Fitting a nanobody to the Rpo5 subunit of RNA polymerase

This site on Rpo5, a subunit of DNA-directed RNA polymerase from Candidatus Parvarchaeota, mixes greasy and polar chemistry. Aromatic rings lie among positively charged side chains, beside a loop rich in hydrogen-bonding groups. A binder must cover the rings while making up for the water it strips from their polar neighbours.

The target sequence is MDIDIFANRLSPKYKILDSNEADSILLRFKCSRSNLPKIRMADPAVIALKANEGDILEITRASKTAGEAVYYRVVIR

The starting nanobody is QVQLVESGGGSVQAGGSLRLSCAASGVTSDDYNLGWFRQAPGKQREFVAAIESQFGRTYYADSVKGRFTITRDNAKNTMYLQMDSLKPEDTAVYYCNAEIFNYGGEDEDYWGQGTQVTVSS

In silico complex, binder last:
């Protein structure tokens, strides 16, 4: 039985933002892709999501302070 | 190793103000929340306020909204809790918290030693 990293309730939830969503968060936070923390193409989550270089990932975790902690990373080679 | 050092606690009369500080060191993750919890005698520890590392979004318990303000000085890696319009119900030990979100590993929690806030009628 294989463990699916996305099915594990302790794992973060990853989402690839579409063009509109990506533009919205960059505008809202007045930043560029280069200002975001990075995640590499070789990362297992990036591979599993089939994300491409330049994609912005929305990463959601359970948080006792925020309810849900939402962080963004940009995929780099 | 993460260390959190609180300061700024004390005694004030109702309606007064205090400012708490929490100096954080040893945080190596880019993704973390810094926050404040409090515990009154005989009660469970409860959430007060938090601020995100990435965009500085803030979160407040309903009981403190409009009265408390959390901020962060990135240059000093220090967060502050400005507490205005204090009430006797705010009396508690206040704890600084760091909630660290790790890639590929378990999330971590770190706590300061606590600072006493006492609000008298």
């Amino acid at each position: 039985m294989d463990i699916d990293i996305f099915a594990n309730r302790l794992s973060p939830k990853y989402k690839i933002l579409d063009s509109n969503e990506a533009d919205s968060i960059l505008l809202r936070f007045k930043c560029s892709r280069s200002n975001l923390p990075k995640i590499r193409m070789a990362d297992p989550a990036v591979i599993a999501l089939k994300a491409n270089e330049g994609d912005i990932l929305e990463i959601t975790r359970a948080s006792k302070t925020a309810g849900e902690a939402v962080y963004y990373r940009v995929v780099i080679r | 190793q993460v260390q959190l050092v609180e300061s700024g606690g004390g005694s004030v009369q109702a309606g007064g103000s205090l400012r708490l500080s929490c100096a954080a060191s040893g945080v190596t993750s880019d993704d973390y929340n810094l926050g404040w919890f409090r515990q009154a005698p005989g009660k469970q520890r409860e959430f007060v306020a938090a601020i995100e590392s990435q965009f500085g979004r803030t979160y407040y318990a309903d009981s403190v909204k409009g009265r408390f303000t959390i901020t962060r000085d990135n240059a000093k890696n220090t967060m502050y809790l400005q507490m205005d319009s204090l009430k006797p119900e705010d009396t508690a030990v206040y704890y600084c918290n760091a909630e660290i979100f790790n890639y590929g590993g378990e999330d971590e929690d770190y706590w300061g030693q606590g600072t006493q806030v006492t609000v008298s009628s």

All structures and binding verdicts here come from computation, not experiment. Numbering runs sequentially along each chain, without an antibody scheme. Each round mutates the incumbent, the best design so far, and is judged against it.

Round 1 puts tryptophan in place of the binder's Asp31 and lysine in place of its Gln54. In CDR1, Asp31 rests on the target's Tyr71 and forms a salt bridge with Arg73. In CDR2, Gln54 lies against Tyr71 and Tyr72, hydrogen-bonding to the latter's backbone. Predicted binding is stronger, and this design becomes the incumbent. Trp31 spreads across the target's Ile59, Thr60, Arg61, Ala69, Val70 and Tyr71, while Lys54 meets Pro37 and Tyr71. The binder's Asp30 now hydrogen-bonds to Tyr71, as its Tyr32 and Asn33 cease to. Burying a broad ring plausibly helps, but the two mutations cannot be credited separately.

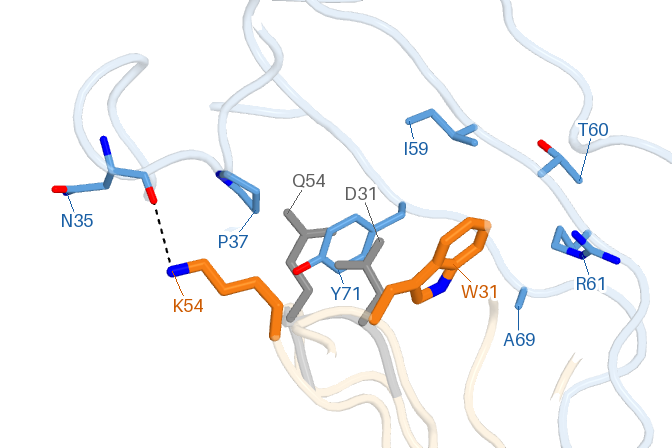
Tryptophan in place of Asp31 and lysine in place of Gln54 near the target's Pro37, Ile59, Arg61 and Tyr71, with old side chains gray, new ones orange and target residues blue. These views use one predicted model apiece and draw its polar contacts as dashes; the text follows the consensus of the predictions, so the two can differ.

Round 2 tries glutamate in place of Phe55, a CDR2 ring nestled among the target's Phe29, Leu36, Pro37, Tyr71 and Tyr72. The mutation is predicted to be severely damaging, and no reliable complex emerges. A carboxylate is probably costly to bury in such hydrophobic surroundings.

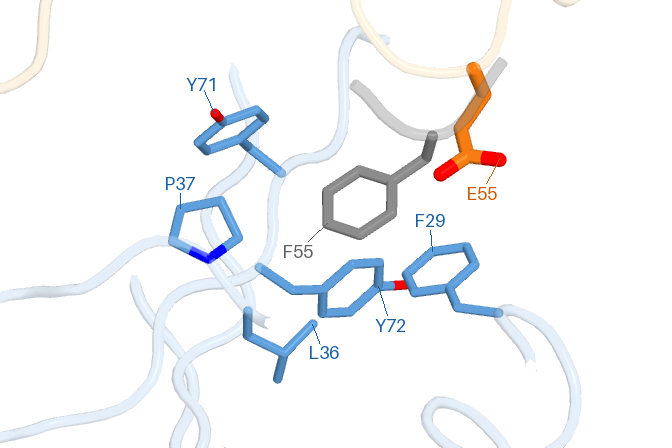
Glutamate in place of Phe55, with the target's Phe29, Leu36, Pro37, Tyr71 and Tyr72.

Round 3 places aspartate in place of Glu99. This CDR3 residue sits against the target's Ser63 and hydrogen-bonds to Ser63, Thr65 and the backbone of Lys64. The variant is far less likely to bind, by the model, which cannot position it with confidence. Aspartate keeps the charge but is one carbon shorter, so it may fall short of these partners.

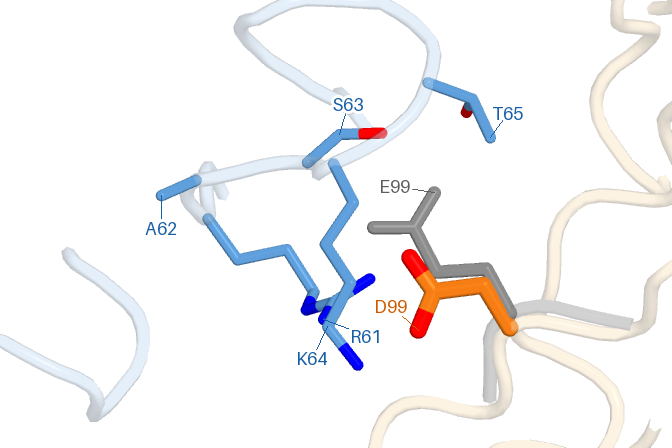
Aspartate in place of Glu99, beside the target's Ser63, Lys64 and Thr65.

Round 4 tests asparagine in place of Glu99, the residue bonded to the target loop from Ser63 to Thr65. It underperforms badly in silico, with no dependable docking. Asparagine can form hydrogen bonds, but it is both shorter and uncharged, and either difference could matter.

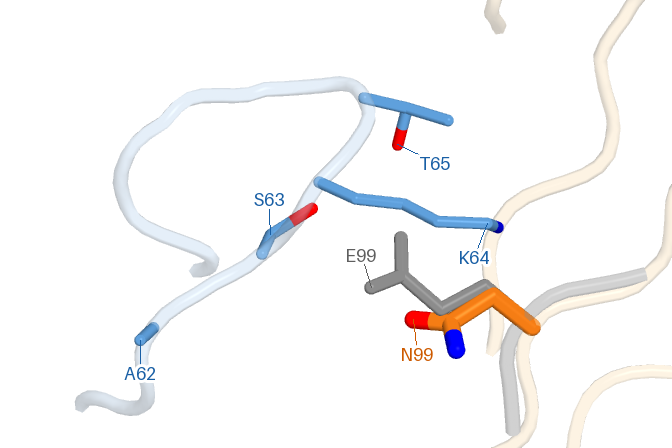
Asparagine in place of Glu99, laid onto the earlier design's pose near the target's Ser63, Lys64 and Thr65.

Round 5 introduces threonine in place of Asp107, which forms a salt bridge from CDR3 to the target's Arg61. The modelled interaction gets much stronger, and Thr107 joins the incumbent. The new residue only grazes Arg61, so the contacts do not explain the gain. One possibility is that removing a charge from the binder's acidic run, Glu106 to Asp109, eases repulsion within the loop.

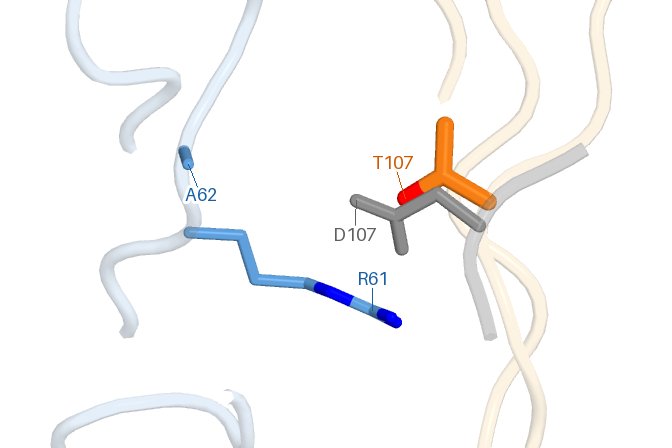
Threonine in place of Asp107, with the target's Arg61 and Ala62.

Round 6 has alanine in place of Asp30. In the incumbent, this CDR1 aspartate leans on the target's Tyr71, hydrogen-bonds to it through both backbone and side chain, and pairs with Arg73. Predicted binding is far weaker, and the model finds no convincing arrangement. Alanine retains the backbone, which suggests that the carboxylate is what matters.

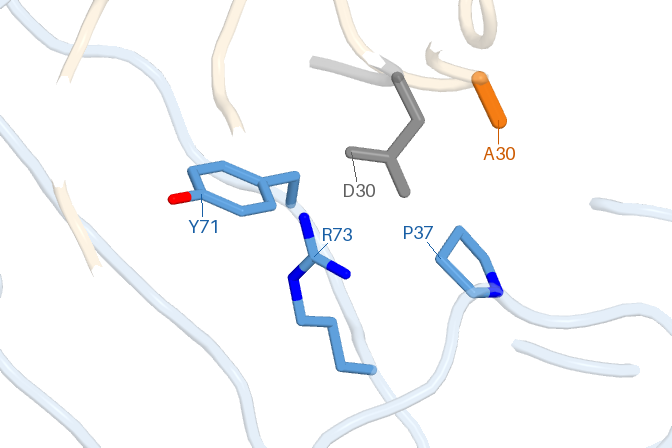
Alanine in place of Asp30, near the target's Pro37, Tyr71 and Arg73.

In round 7, the mutation is histidine in place of Ala50, whose methyl group in CDR2 touches the target's Thr65. The design is much less likely to bind, by the model, and its placement is uncertain. There is probably no room for a ring where a methyl already makes contact.

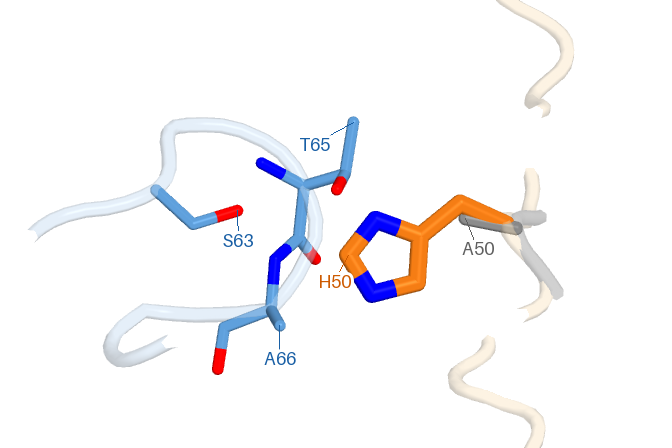
Histidine in place of Ala50, superimposed on the earlier pose with the target's Ser63, Thr65 and Ala66.

Round 8 uses glutamine in place of Asn97, a CDR3 residue that hydrogen-bonds to the target's Lys64. The modelled interaction gets much weaker. Gln97 loses that bond and merely brushes Thr65. Lys64 now rests against the binder's Glu99 and Asp109 instead of framework residues Phe37 and Trp111, and the binder's Trp31 loses touch with Val70. The extra carbon seems to dislodge the lysine from its aromatic seat.

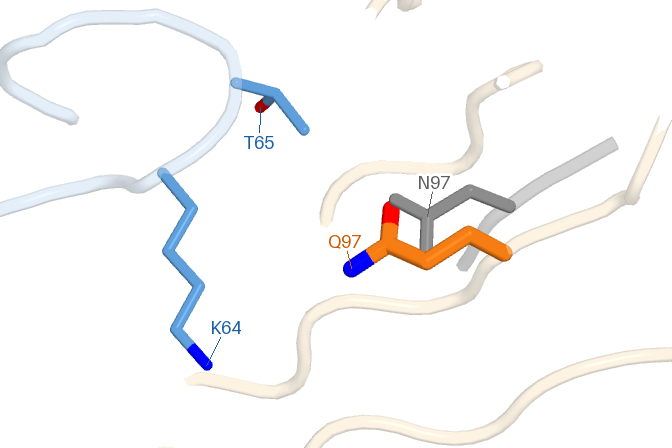
Glutamine in place of Asn97, with the target's Lys64 and Thr65.

Round 9 combines lysine in place of Glu52 with aspartate in place of Glu106. Both original residues make only glancing contact, Glu52 from CDR2 with the target's Val70 and Glu106 from CDR3 with Arg61. The pair is predicted to be highly damaging, leaving no trustworthy complex. Such light contacts do not account for this, and although the charge reversal is the more drastic change, either mutation could be responsible.

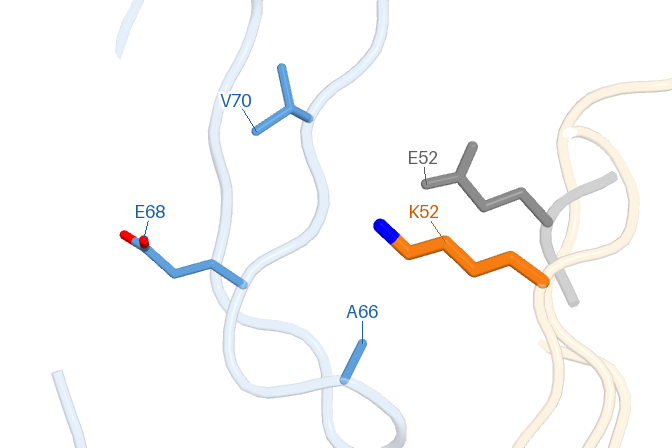
Lysine in place of Glu52, near the target's Ala66, Glu68 and Val70.

Round 10 brings leucine in place of Phe101, the CDR3 ring lying over the target's Arg61, Ser63 and Ala69. In silico it underperforms by a wide margin, without a well-defined binding position. Leucine is also hydrophobic, so the likely loss is the size and flat face of the ring, features that suit packing against an arginine.

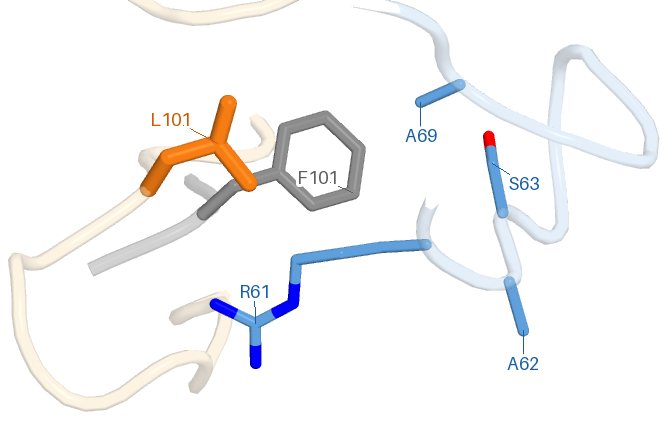
Leucine in place of Phe101, laid onto the earlier pose with the target's Arg61, Ser63 and Ala69.

Round 11 tries methionine in place of Glu99, with its hydrogen bonds to the target's Ser63, Lys64 and Thr65. Predicted binding is much weaker, and no credible complex forms. Methionine has the reach, but its sulfur is a poor acceptor, which presumably leaves the loop's donors unsatisfied.

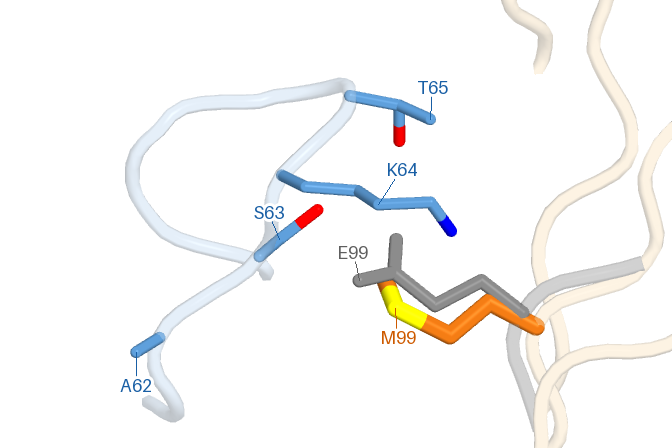
Methionine in place of Glu99, overlaid on the earlier pose beside the target's Ser63, Lys64 and Thr65.

Round 12 puts alanine in place of Ser29, a CDR1 residue with no consistent target contact. The variant is less likely to bind, by the model. Ala29 also stays clear of the target, while the binder's Tyr103 picks up Ile39 and its Arg57 leaves Phe29. Direct contacts give no explanation, though the serine may help shape its loop.

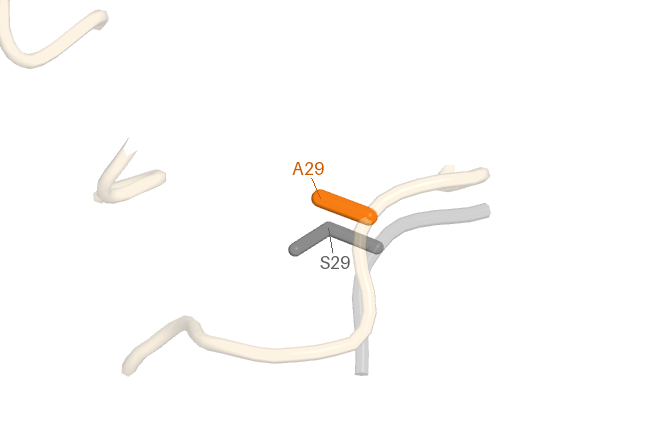
Alanine in place of Ser29, with no target residue near enough to draw.

Round 13 pairs threonine in place of Asn97 with glutamine in place of Glu99. Asn97 hydrogen-bonds to the target's Lys64, and Glu99 to that residue's backbone and to Ser63 and Thr65. The modelled interaction gets far weaker, with no settled position for the binder. Glutamine keeps glutamate's length but trades an acceptor for a donor and loses the charge. That may spoil the network, although the threonine could equally be at fault.

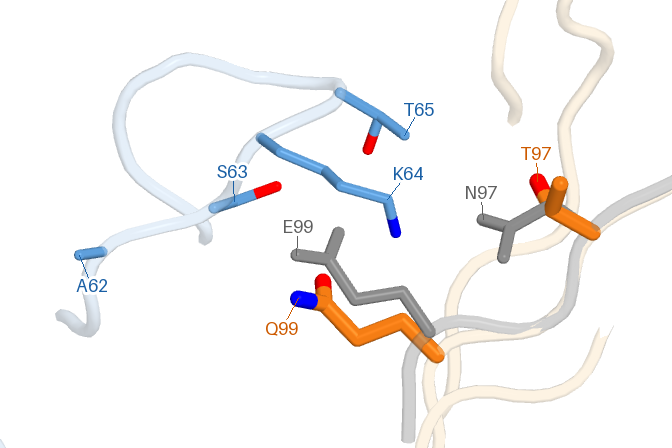
Glutamine in place of Glu99 and threonine in place of Asn97, laid onto the earlier pose near the target's Ser63, Lys64 and Thr65.

Round 14 combines glutamate in place of Arg57 with threonine in place of Asn97. From CDR2, Arg57 contacts the target's Phe29, hydrogen-bonds to the Val70 backbone and sits near the like charge of Arg28; Asn97 bonds to Lys64. Together the mutations are predicted to be strongly damaging. Glu57 stays on Phe29 and gains a salt bridge with Arg28 but gives up the backbone bond. Thr97 makes no lasting contact, and Lys64 shifts from the binder's Trp111 toward its Asp109. Either lost hydrogen bond might outweigh the new charge pair.

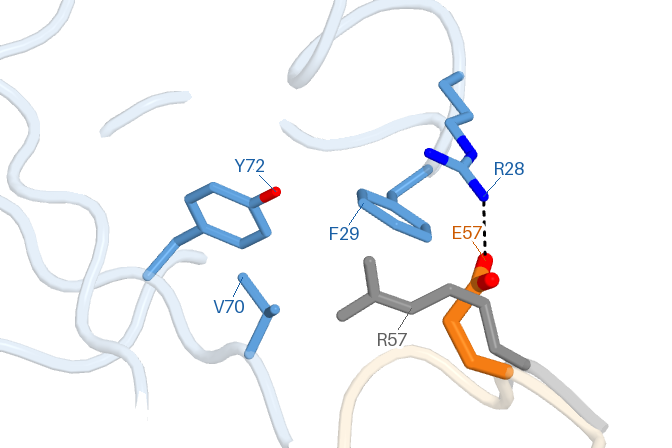
Glutamate in place of Arg57, with the target's Arg28, Phe29, Val70 and Tyr72.

Round 15 tests leucine in place of Glu99, the hydrogen-bond partner of the target's Ser63 to Thr65 loop. The design underperforms heavily in silico and cannot be docked reliably. Leucine offers these polar groups nothing to bond with. Taken together, the variants here suggest a need for both glutamate's length and its carboxylate.

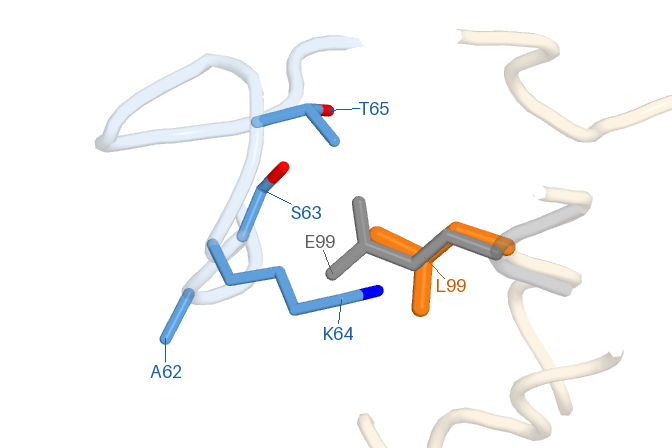
Leucine in place of Glu99, superimposed on the earlier pose with the target's Ser63, Lys64 and Thr65.

Round 16 introduces arginine in place of Gly105, whose backbone in CDR3 hydrogen-bonds to the target's Arg61. The mutation is predicted to be advantageous and is carried forward. Arg105 keeps that bond and adds no contact of its own. However, the binder's Trp31 and Tyr103 now reach the target's Pro12, and Trp31 gains Thr60 while losing Val70. The benefit may be indirect, since replacing glycine can restrict a loop's flexibility.

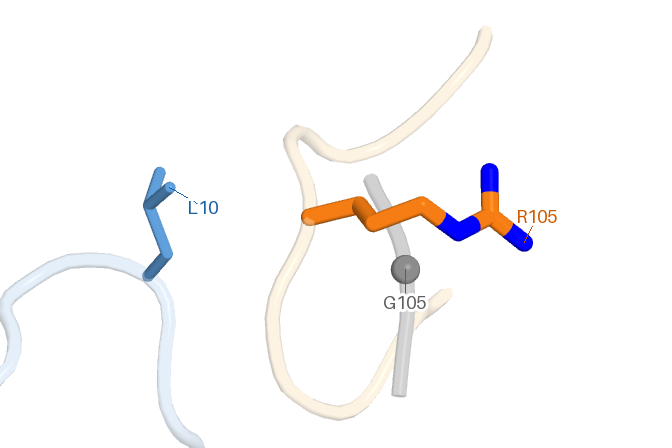
Arginine in place of Gly105, with the target's Leu10.

This last incumbent is the best design overall, carrying Trp31, Lys54, Arg105 and Thr107. Its interface is modelled with confidence, and its predicted binding is far stronger than that of the starting nanobody.

Its sequence is QVQLVESGGGSVQAGGSLRLSCAASGVTSDWYNLGWFRQAPGKQREFVAAIESKFGRTYYADSVKGRFTITRDNAKNTMYLQMDSLKPEDTAVYYCNAEIFNYGRETEDYWGQGTQVTVSS

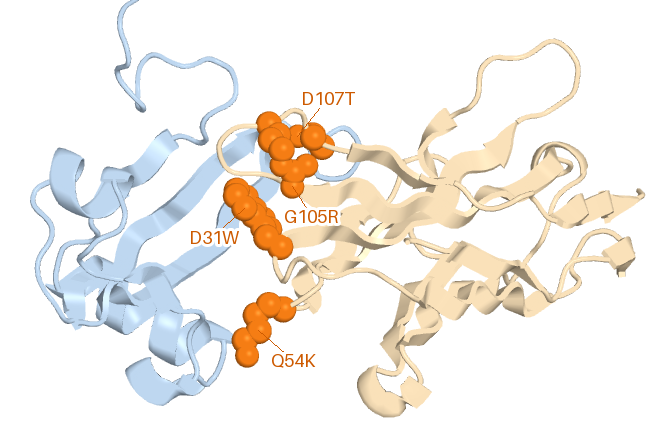
The final complex, with the target pale blue, the binder pale orange and side chains that differ from the start as orange spheres.

For this target, the predictions favor aromatic packing combined with precisely sized polar residues. The binder's Phe55 fills the hydrophobic patch around the target's Phe29 and Tyr72, and its Phe101 covers Arg61 and Ala69. Trp31 and Lys54, supported only as a pair, extend the packing around the target's Tyr71. The binder's Asp30 supplies a carboxylate for Tyr71 and Arg73, while the target loop from Ser63 to Thr65 is best met by glutamate at binder position 99, asparagine at 97 and a small side chain at 50. Serine at 29, arginine at 105 and threonine at 107 are also preferred, probably for indirect reasons.

The predictions argue against putting an acid in the hydrophobic patch, crowding the target's Thr65, or altering the reach of the residues that hold its loop. They also caution against designing by charge pairing alone: one design here improves on losing a salt bridge, and another declines despite gaining one.